Client: The target is Mediator of RNA polymerase II transcription subunit 9 from Steinernema carpocapsae.

Target sequence: MNQDLTNCDRQLEQIRSSVLALLQAFEKGTGAEVKIRLRNVDAVFTEIRKRGAQMKDLENSEEHQHEKIESLKRRIEKKDAFLDLLNKS

Starting binder: MSEEEEKEKLELALKAIKKAADIIELFAKKGEDGEKQAEELSDIIISIASRVAKIAKKNGAEKILSEILLILKKISSFSLNN

Computed backbone of the complex, before any changes:
Amino acid sequence: MNQDLTNCDRQLEQIRSSVLALLQAFEKGTGAEVKIRLRNVDAVFTEIRKRGAQMKDLENSEEHQHEKIESLKRRIEKKDAFLDLLNKS
Amino acid sequence: MSEEEEKEKLELALKAIKKAADIIELFAKKGEDGEKQAEELSDIIISIASRVAKIAKKNGAEKILSEILLILKKISSFSLNN
Repeated sequence: MNQDLTNCDRQLEQIRSSVLALLQAFEKGTGAEVKIRLRNVDAVFTEIRKRGAQMKDLENSEEHQHEKIESLKRRIEKKDAFLDLLNKS
Repeated sequence: MSEEEEKEKLELALKAIKKAADIIELFAKKGEDGEKQAEELSDIIISIASRVAKIAKKNGAEKILSEILLILKKISSFSLNN
């Protein structure tokens, strides 16, 4: 199992887990745990940045722009909930 | 427990969120697979940033809240106009 894209998916799961652990340490008030979790997050980010730098750049095309628009629609829906939270306060 | 300690923890969380935004920008400029991973990372970071923003609001950390909002706007622009 040595595919770069599969490794990136695994690293995204590692980021999710490590950043959530950092937030939980932050909420529970243990400063030492916060520093440990931040160090773990930083290590995973470094590995992901390294793989991202090796990926091929996207060539712009009308087909890719259309797919991009559909993807952006989904992201906007998720962000609307976050913006509503901020307006509510 | 102290207001000063909470602000220090919020600054650390903000630093991690800023690093994530840089990585999202990097992936957004890389092929179709990179854009997909940027979207997935964005989902993760938006969820975490929402929780940090709520804590910042409760603690009156308006500067940190403002910076989180700017980062979320920046992440959104990577996907829309880049």

Consultant: Every structure here is a model, and every verdict on binding is a prediction from scoring the modelled interface, not a measurement.

Client: How does the binder fare with L26M+Q37I?

Consultant: It scores above the start and becomes the template, the design that new mutants are built on and compared with. In the binder's first helix, M26 still lies against target R49 and G52 but leaves A53. In the second, I37 keeps target C8 and adds M55. Trading a polar amide for a hydrocarbon plausibly suits those nonpolar neighbours, though either substitution could be responsible.

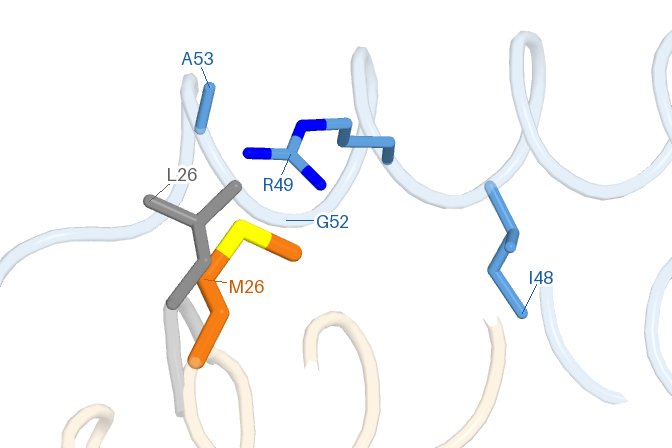
L26M beside target R49, G52 and A53, with the old side chain gray, the new one orange and target residues blue. These views use one predicted model apiece and draw its polar contacts as dashes; a bond that most other predictions lack is treated as absent in the text.

Client: What about K30W, in the loop between those helices?

Consultant: That mutant scores far below the template. The lysine rests against target M55 and hydrogen-bonds to its backbone, whereas with tryptophan the binder cannot be placed reliably. A bulky, rigid ring may not fit where a slender chain does.

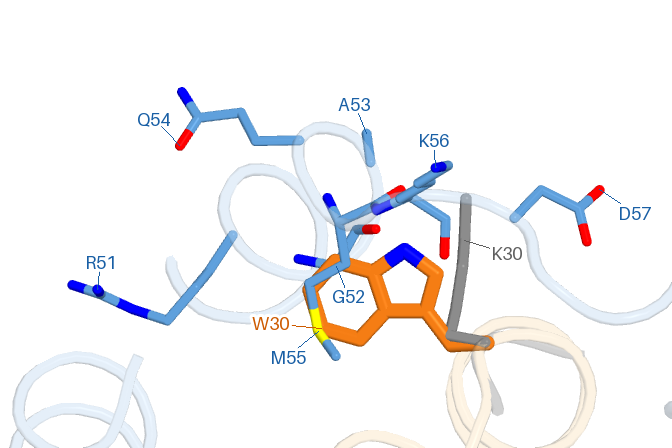
K30W laid onto the template's pose, near target G52, M55 and D57.

Client: And L10F+K30P+S76M?

Consultant: It also scores far below, with no dependable model of the complex. In the template, first-helix L10 touches target F26, K30 holds target M55, and third-helix S76 has no regular partner. Proline cannot supply lysine's hydrogen bond and restricts the loop's shape, but its effect is not separated from the other two.

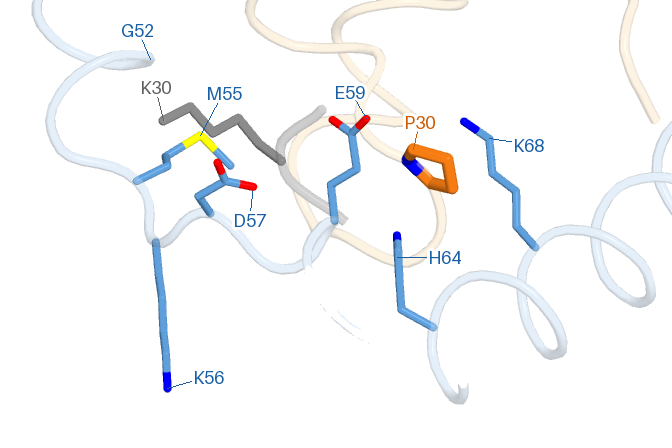
K30P overlaid on the template's pose, with target M55, K56 and D57.

Client: What does K30L+I44A do?

Consultant: The pair scores far below the template and leaves the binding arrangement uncertain. Leucine has no side-chain donor for the backbone of target M55. Alanine, in the second helix, removes most of the side chain that meets target R16 and V19. Either loss could matter.

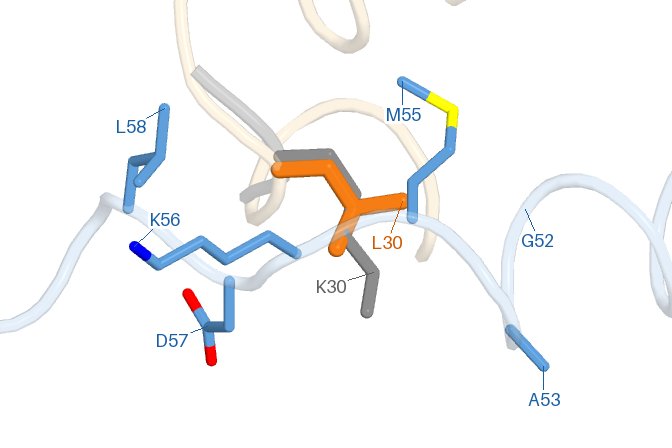
K30L placed on the template's pose, beside target G52, M55 and D57.

Client: How about L12E+I23L, both in the first helix?

Consultant: This one scores below the template. Binder L12 lies against target V34, K35 and L38; glutamate keeps V34 and L38 but loses K35, despite its opposite charge. Binder L23 retains isoleucine's contacts with target F45 and I48 and adds R49. A carboxylate beside nonpolar side chains is the likelier cost, though it is not isolated.

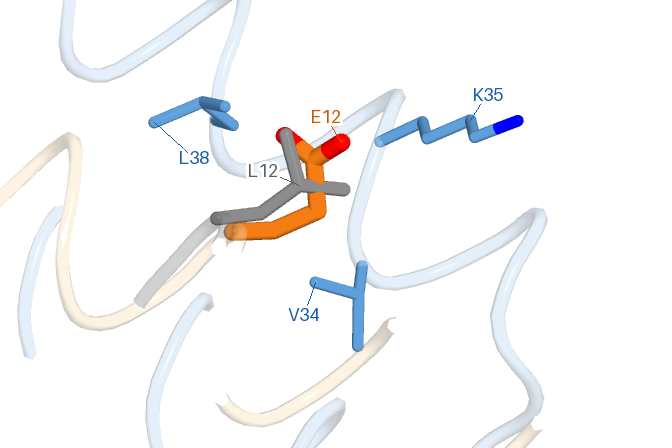
L12E with target V34, K35 and L38.

Client: What happens with G31F+I55K?

Consultant: It scores far below the template, and no trustworthy placement emerges. The binder's loop G31 only grazes target L58, while second-helix I55 sits against target F26. Replacing glycine may strain the turn, and lysine would put a charge where a hydrocarbon meets that ring. Both explanations are inferences.

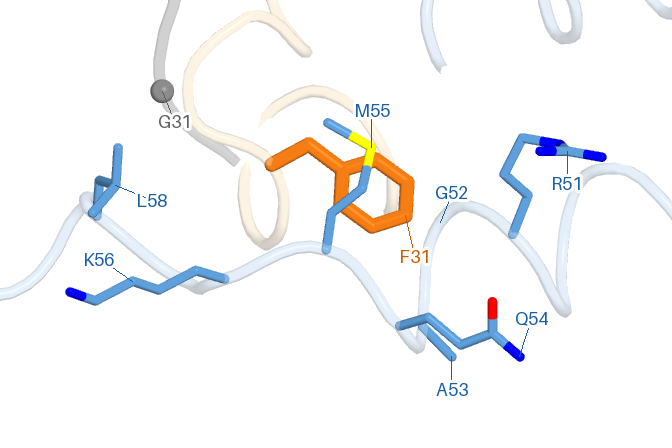
G31F superimposed on the template's pose, near target M55, K56 and L58.

Client: And I46V, in the second helix?

Consultant: It scores about level with the template, which stays. Isoleucine has no consistent target contact here. Valine picks up target F82, but that brings no evident benefit.

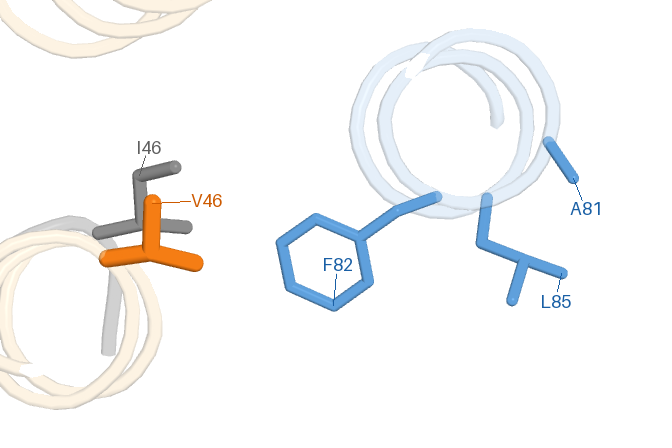
I46V beside target A81, F82 and L85.

Client: What about S50A+R51N, further along that helix?

Consultant: Again the score is roughly unchanged, and neither substitution is kept. A50 touches target F82, where serine had no stable partner. N51 stays against target L23 but gives up arginine's salt bridge to target E27. Either that bridge contributes little, or gains such as binder I48 meeting target L22 offset it.

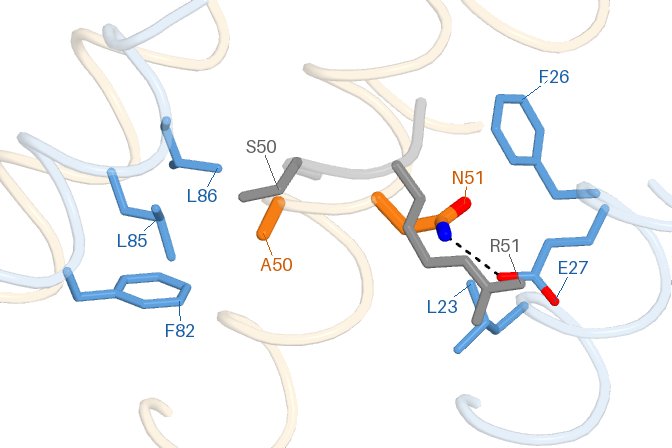
S50A+R51N with target L23, E27 and F82.

Client: How does K30Q+L72N compare?

Consultant: It scores below the template. With glutamine, the loop's packing and backbone hydrogen bond move from target M55 to G52, perhaps a less useful attachment. Binder position 72, in the third helix, has no lasting target contact as either residue, so contacts cannot explain any part it plays.

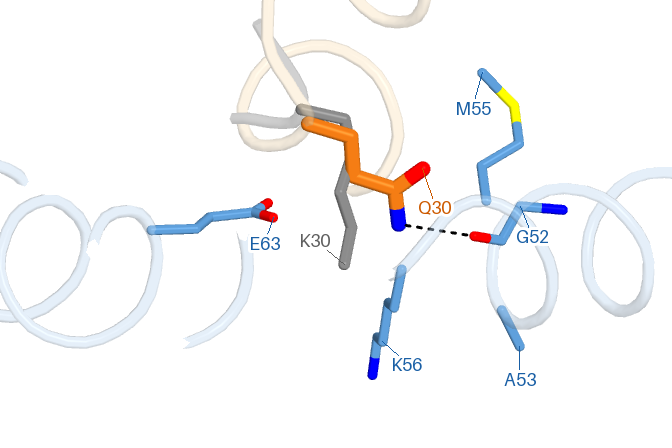
K30Q near target G52 and M55, with the old binder laid onto the new pose.

Client: What comes of K19W+S79V+L80K?

Consultant: The mutant scores below the template. In the first helix, K19 forms a salt bridge with target D42 and touches F45. Tryptophan gives up the bridge and spreads over target L38, D42 and F45, and the binder shifts. In the third helix, position 79 remains unengaged, while L80K loses a faint contact with target R75. The large ring may be awkward here, but the cause is unresolved.

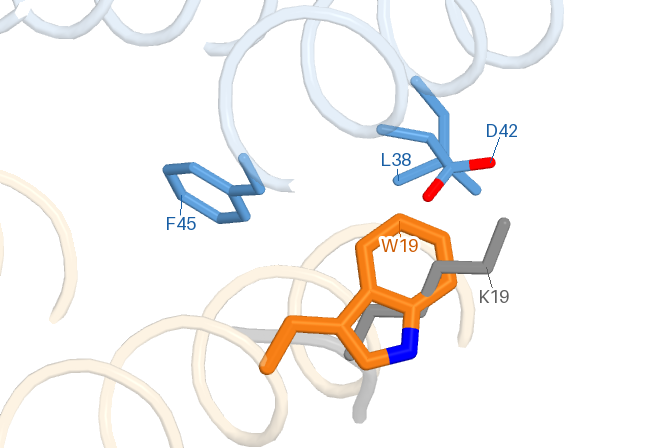
K19W against target L38, D42 and F45.

Client: And K19F+K36R+I75V?

Consultant: This combination scores above the template and replaces it. F19 also gives up the bridge to target D42, but lies against F45, T46 and R49. Second-helix R36 forms a salt bridge with target D9, where lysine had no regular partner. Third-helix position 75 stays out of the interface.

The binder settles differently, too: its E40 pairs with target R16, and its L41 and I45 reach target F45, while its K9 loses hydrogen bonds to the backbone of target F26 and G29. Phenylalanine may fit this patch better than tryptophan, but the accompanying substitutions differ, so the credit belongs to the set.

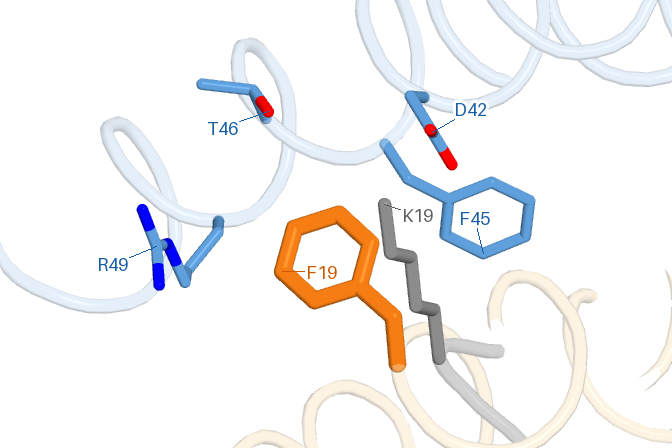
K19F with target D42, F45, T46 and R49.

Client: What does L41K do in the second helix?

Consultant: It scores far below the new template. Leucine nestles among target L12, I15 and F45, and with lysine there is no credible bound arrangement. Burying a charge in that hydrophobic cluster probably costs too much, since lysine must shed water without an acidic partner to compensate.

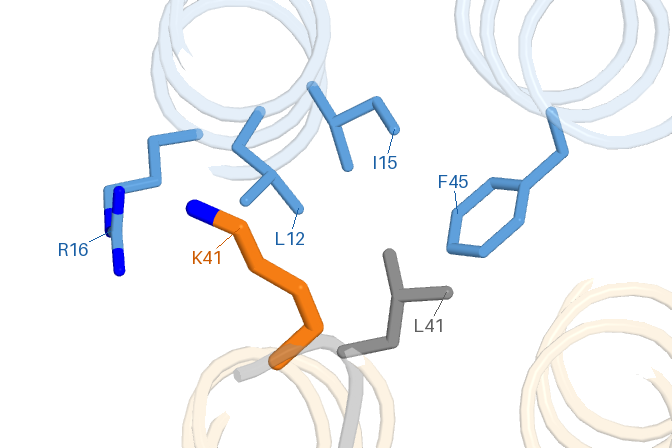
L41K laid onto the template's pose, among target L12, I15, R16 and F45.

Client: And K9N, early in the first helix?

Consultant: That scores above the template and is carried forward. Lysine touches target F26, G31 and V34. Asparagine keeps V34, hydrogen-bonds to the backbone of G31, and both touches and hydrogen-bonds to K35. A short, neutral amide plausibly suits the neighbourhood of target K35 better than another positive charge. Elsewhere, binder E5 gains a salt bridge to that lysine, while binder R51 loses its bridge to target E27.

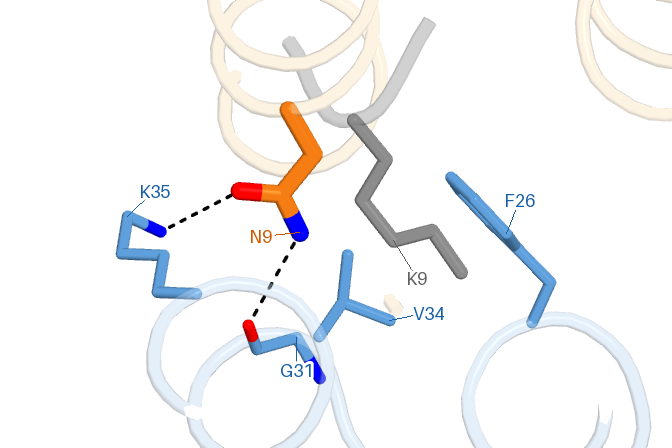
K9N beside target F26, G31, V34 and K35.

Client: How does A16I+I48L turn out?

Consultant: Scoring above the template, it takes its place. First-helix A16 only brushes target L38 and D42, whereas isoleucine makes full contact with both. Second-helix L48 keeps target L22 but lets go of V19. Filling the space at binder position 16 is an attractive explanation, although the two substitutions are not separated. The gain comes despite losing the bridge from binder E5 to target K35.

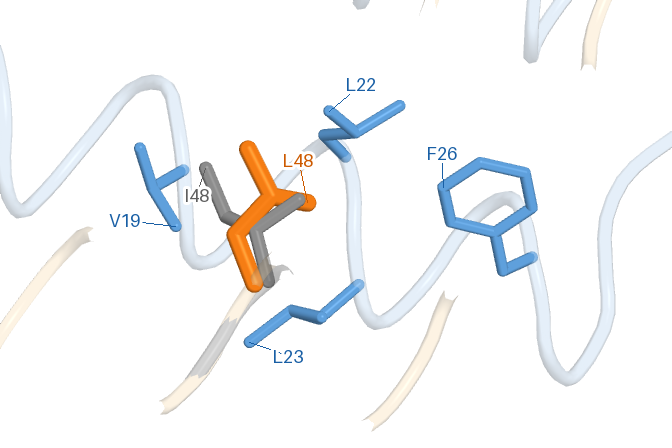
I48L with target V19, L22, L23 and F26.

Client: What about A13L+I44V?

Consultant: Together they score below the template. In the first helix, A13 skims target F26 and L38, and leucine engages both, along with L22. However, shortening binder I44 to valine loses target I15 and R16, leaving V19. Binder N9 also loses its hydrogen bond to the backbone of target G31. The added packing may not repay those losses, or the larger leucine may itself displace its neighbours.

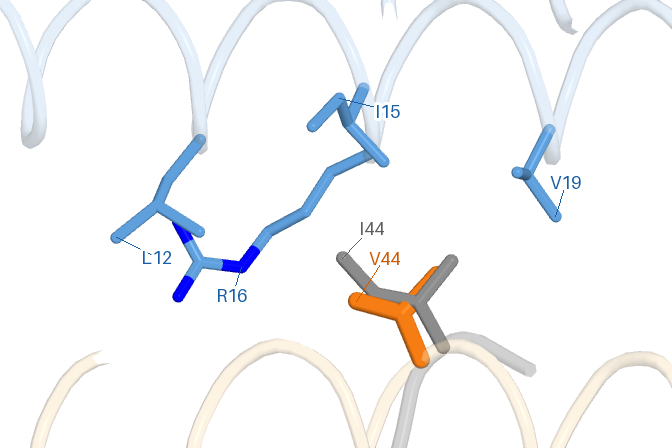
I44V near target I15, R16 and V19.

Client: And the charge reversal E5R, near the binder's N terminus?

Consultant: It scores on a par with the template and is not adopted. Arginine still touches target G31 but lacks glutamate's hydrogen bond to the backbone of target A32. The bridge from binder E8 to target K35 also disappears, suggesting that these outlying polar contacts carry little weight.

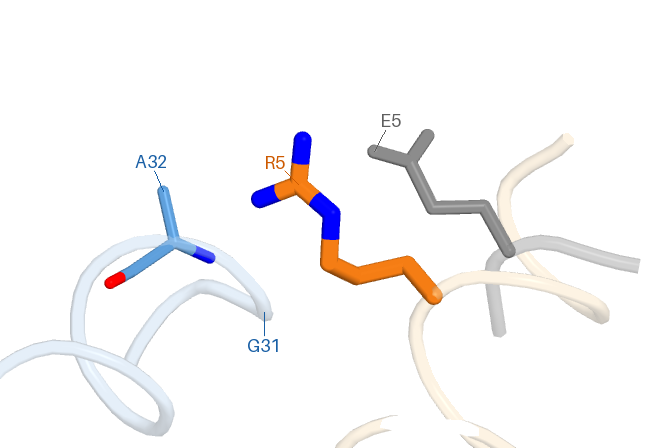
E5R beside target G31 and A32.

Client: What does K30M do in the loop?

Consultant: The two designs score about the same, so lysine stays. In this template, K30 holds the backbone of target M55 and forms a salt bridge with D57. Methionine loses both and lies against target G52 and K56 instead. Charge therefore seems dispensable here. A long, flexible, unbranched chain may be what counts, although the other substitutions at this position come on an earlier template, mostly in combination.

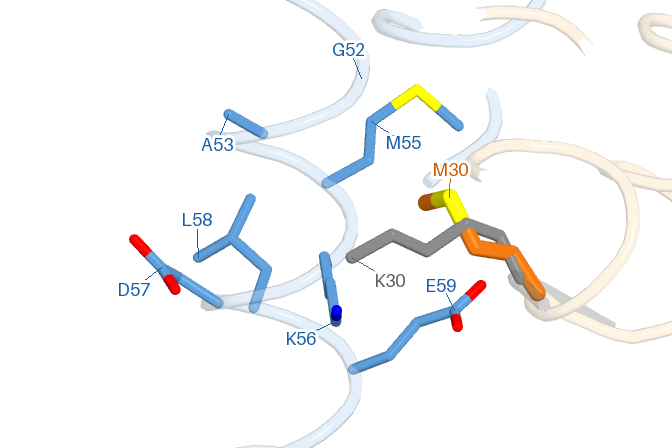
K30M with target G52, M55, K56 and D57.

Client: Which design is best overall?

Consultant: The one carrying K9N+A16I+K19F+L26M+K36R+Q37I+I48L+I75V. It scores far above the start, and its interface is predicted with confidence.

Final binder: MSEEEEKENLELALKIIKFAADIIEMFAKKGEDGERIAEELSDIIISLASRVAKIAKKNGAEKILSEILLILKKVSSFSLNN

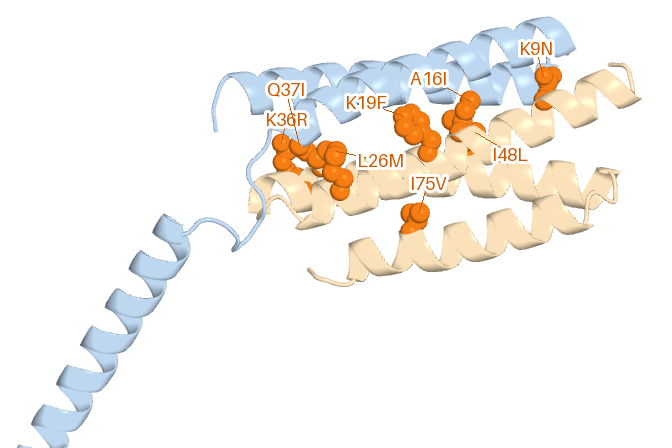
The whole final complex, with the target pale blue, the binder pale orange and side chains that differ from the start as orange spheres.

Client: So what does this target want from a binder?

Consultant: The predictions favor a hydrophobic face built from the binder's first two helices. Binder F19, A20, I23, L41 and I45 gather around target F45, and L41 also meets target L12 and I15. Nonpolar side chains extend that face: I16 against target L38, M26 against G52, I37 against C8 and L12, I44 against I15 and V19, and L48 against L22. Of these, only binder L41 is supported by a lone substitution.

Around that core, the models favor a short, neutral hydrogen-bonding residue at binder position 9 and a long, flexible lysine or methionine at 30. Binder R36 and E40 complement target D9 and R16, while the charges at binder positions 5 and 51 appear negotiable.

The predictions argue most clearly against lysine at binder position 41 and tryptophan at 30. Less directly, they discourage charges at 12 and 55, shortening I44, and putting a large ring in place of the binder's loop G31. Extra contact with target F82 shows no predicted benefit, so keeping the hydrophobic core well filled comes first.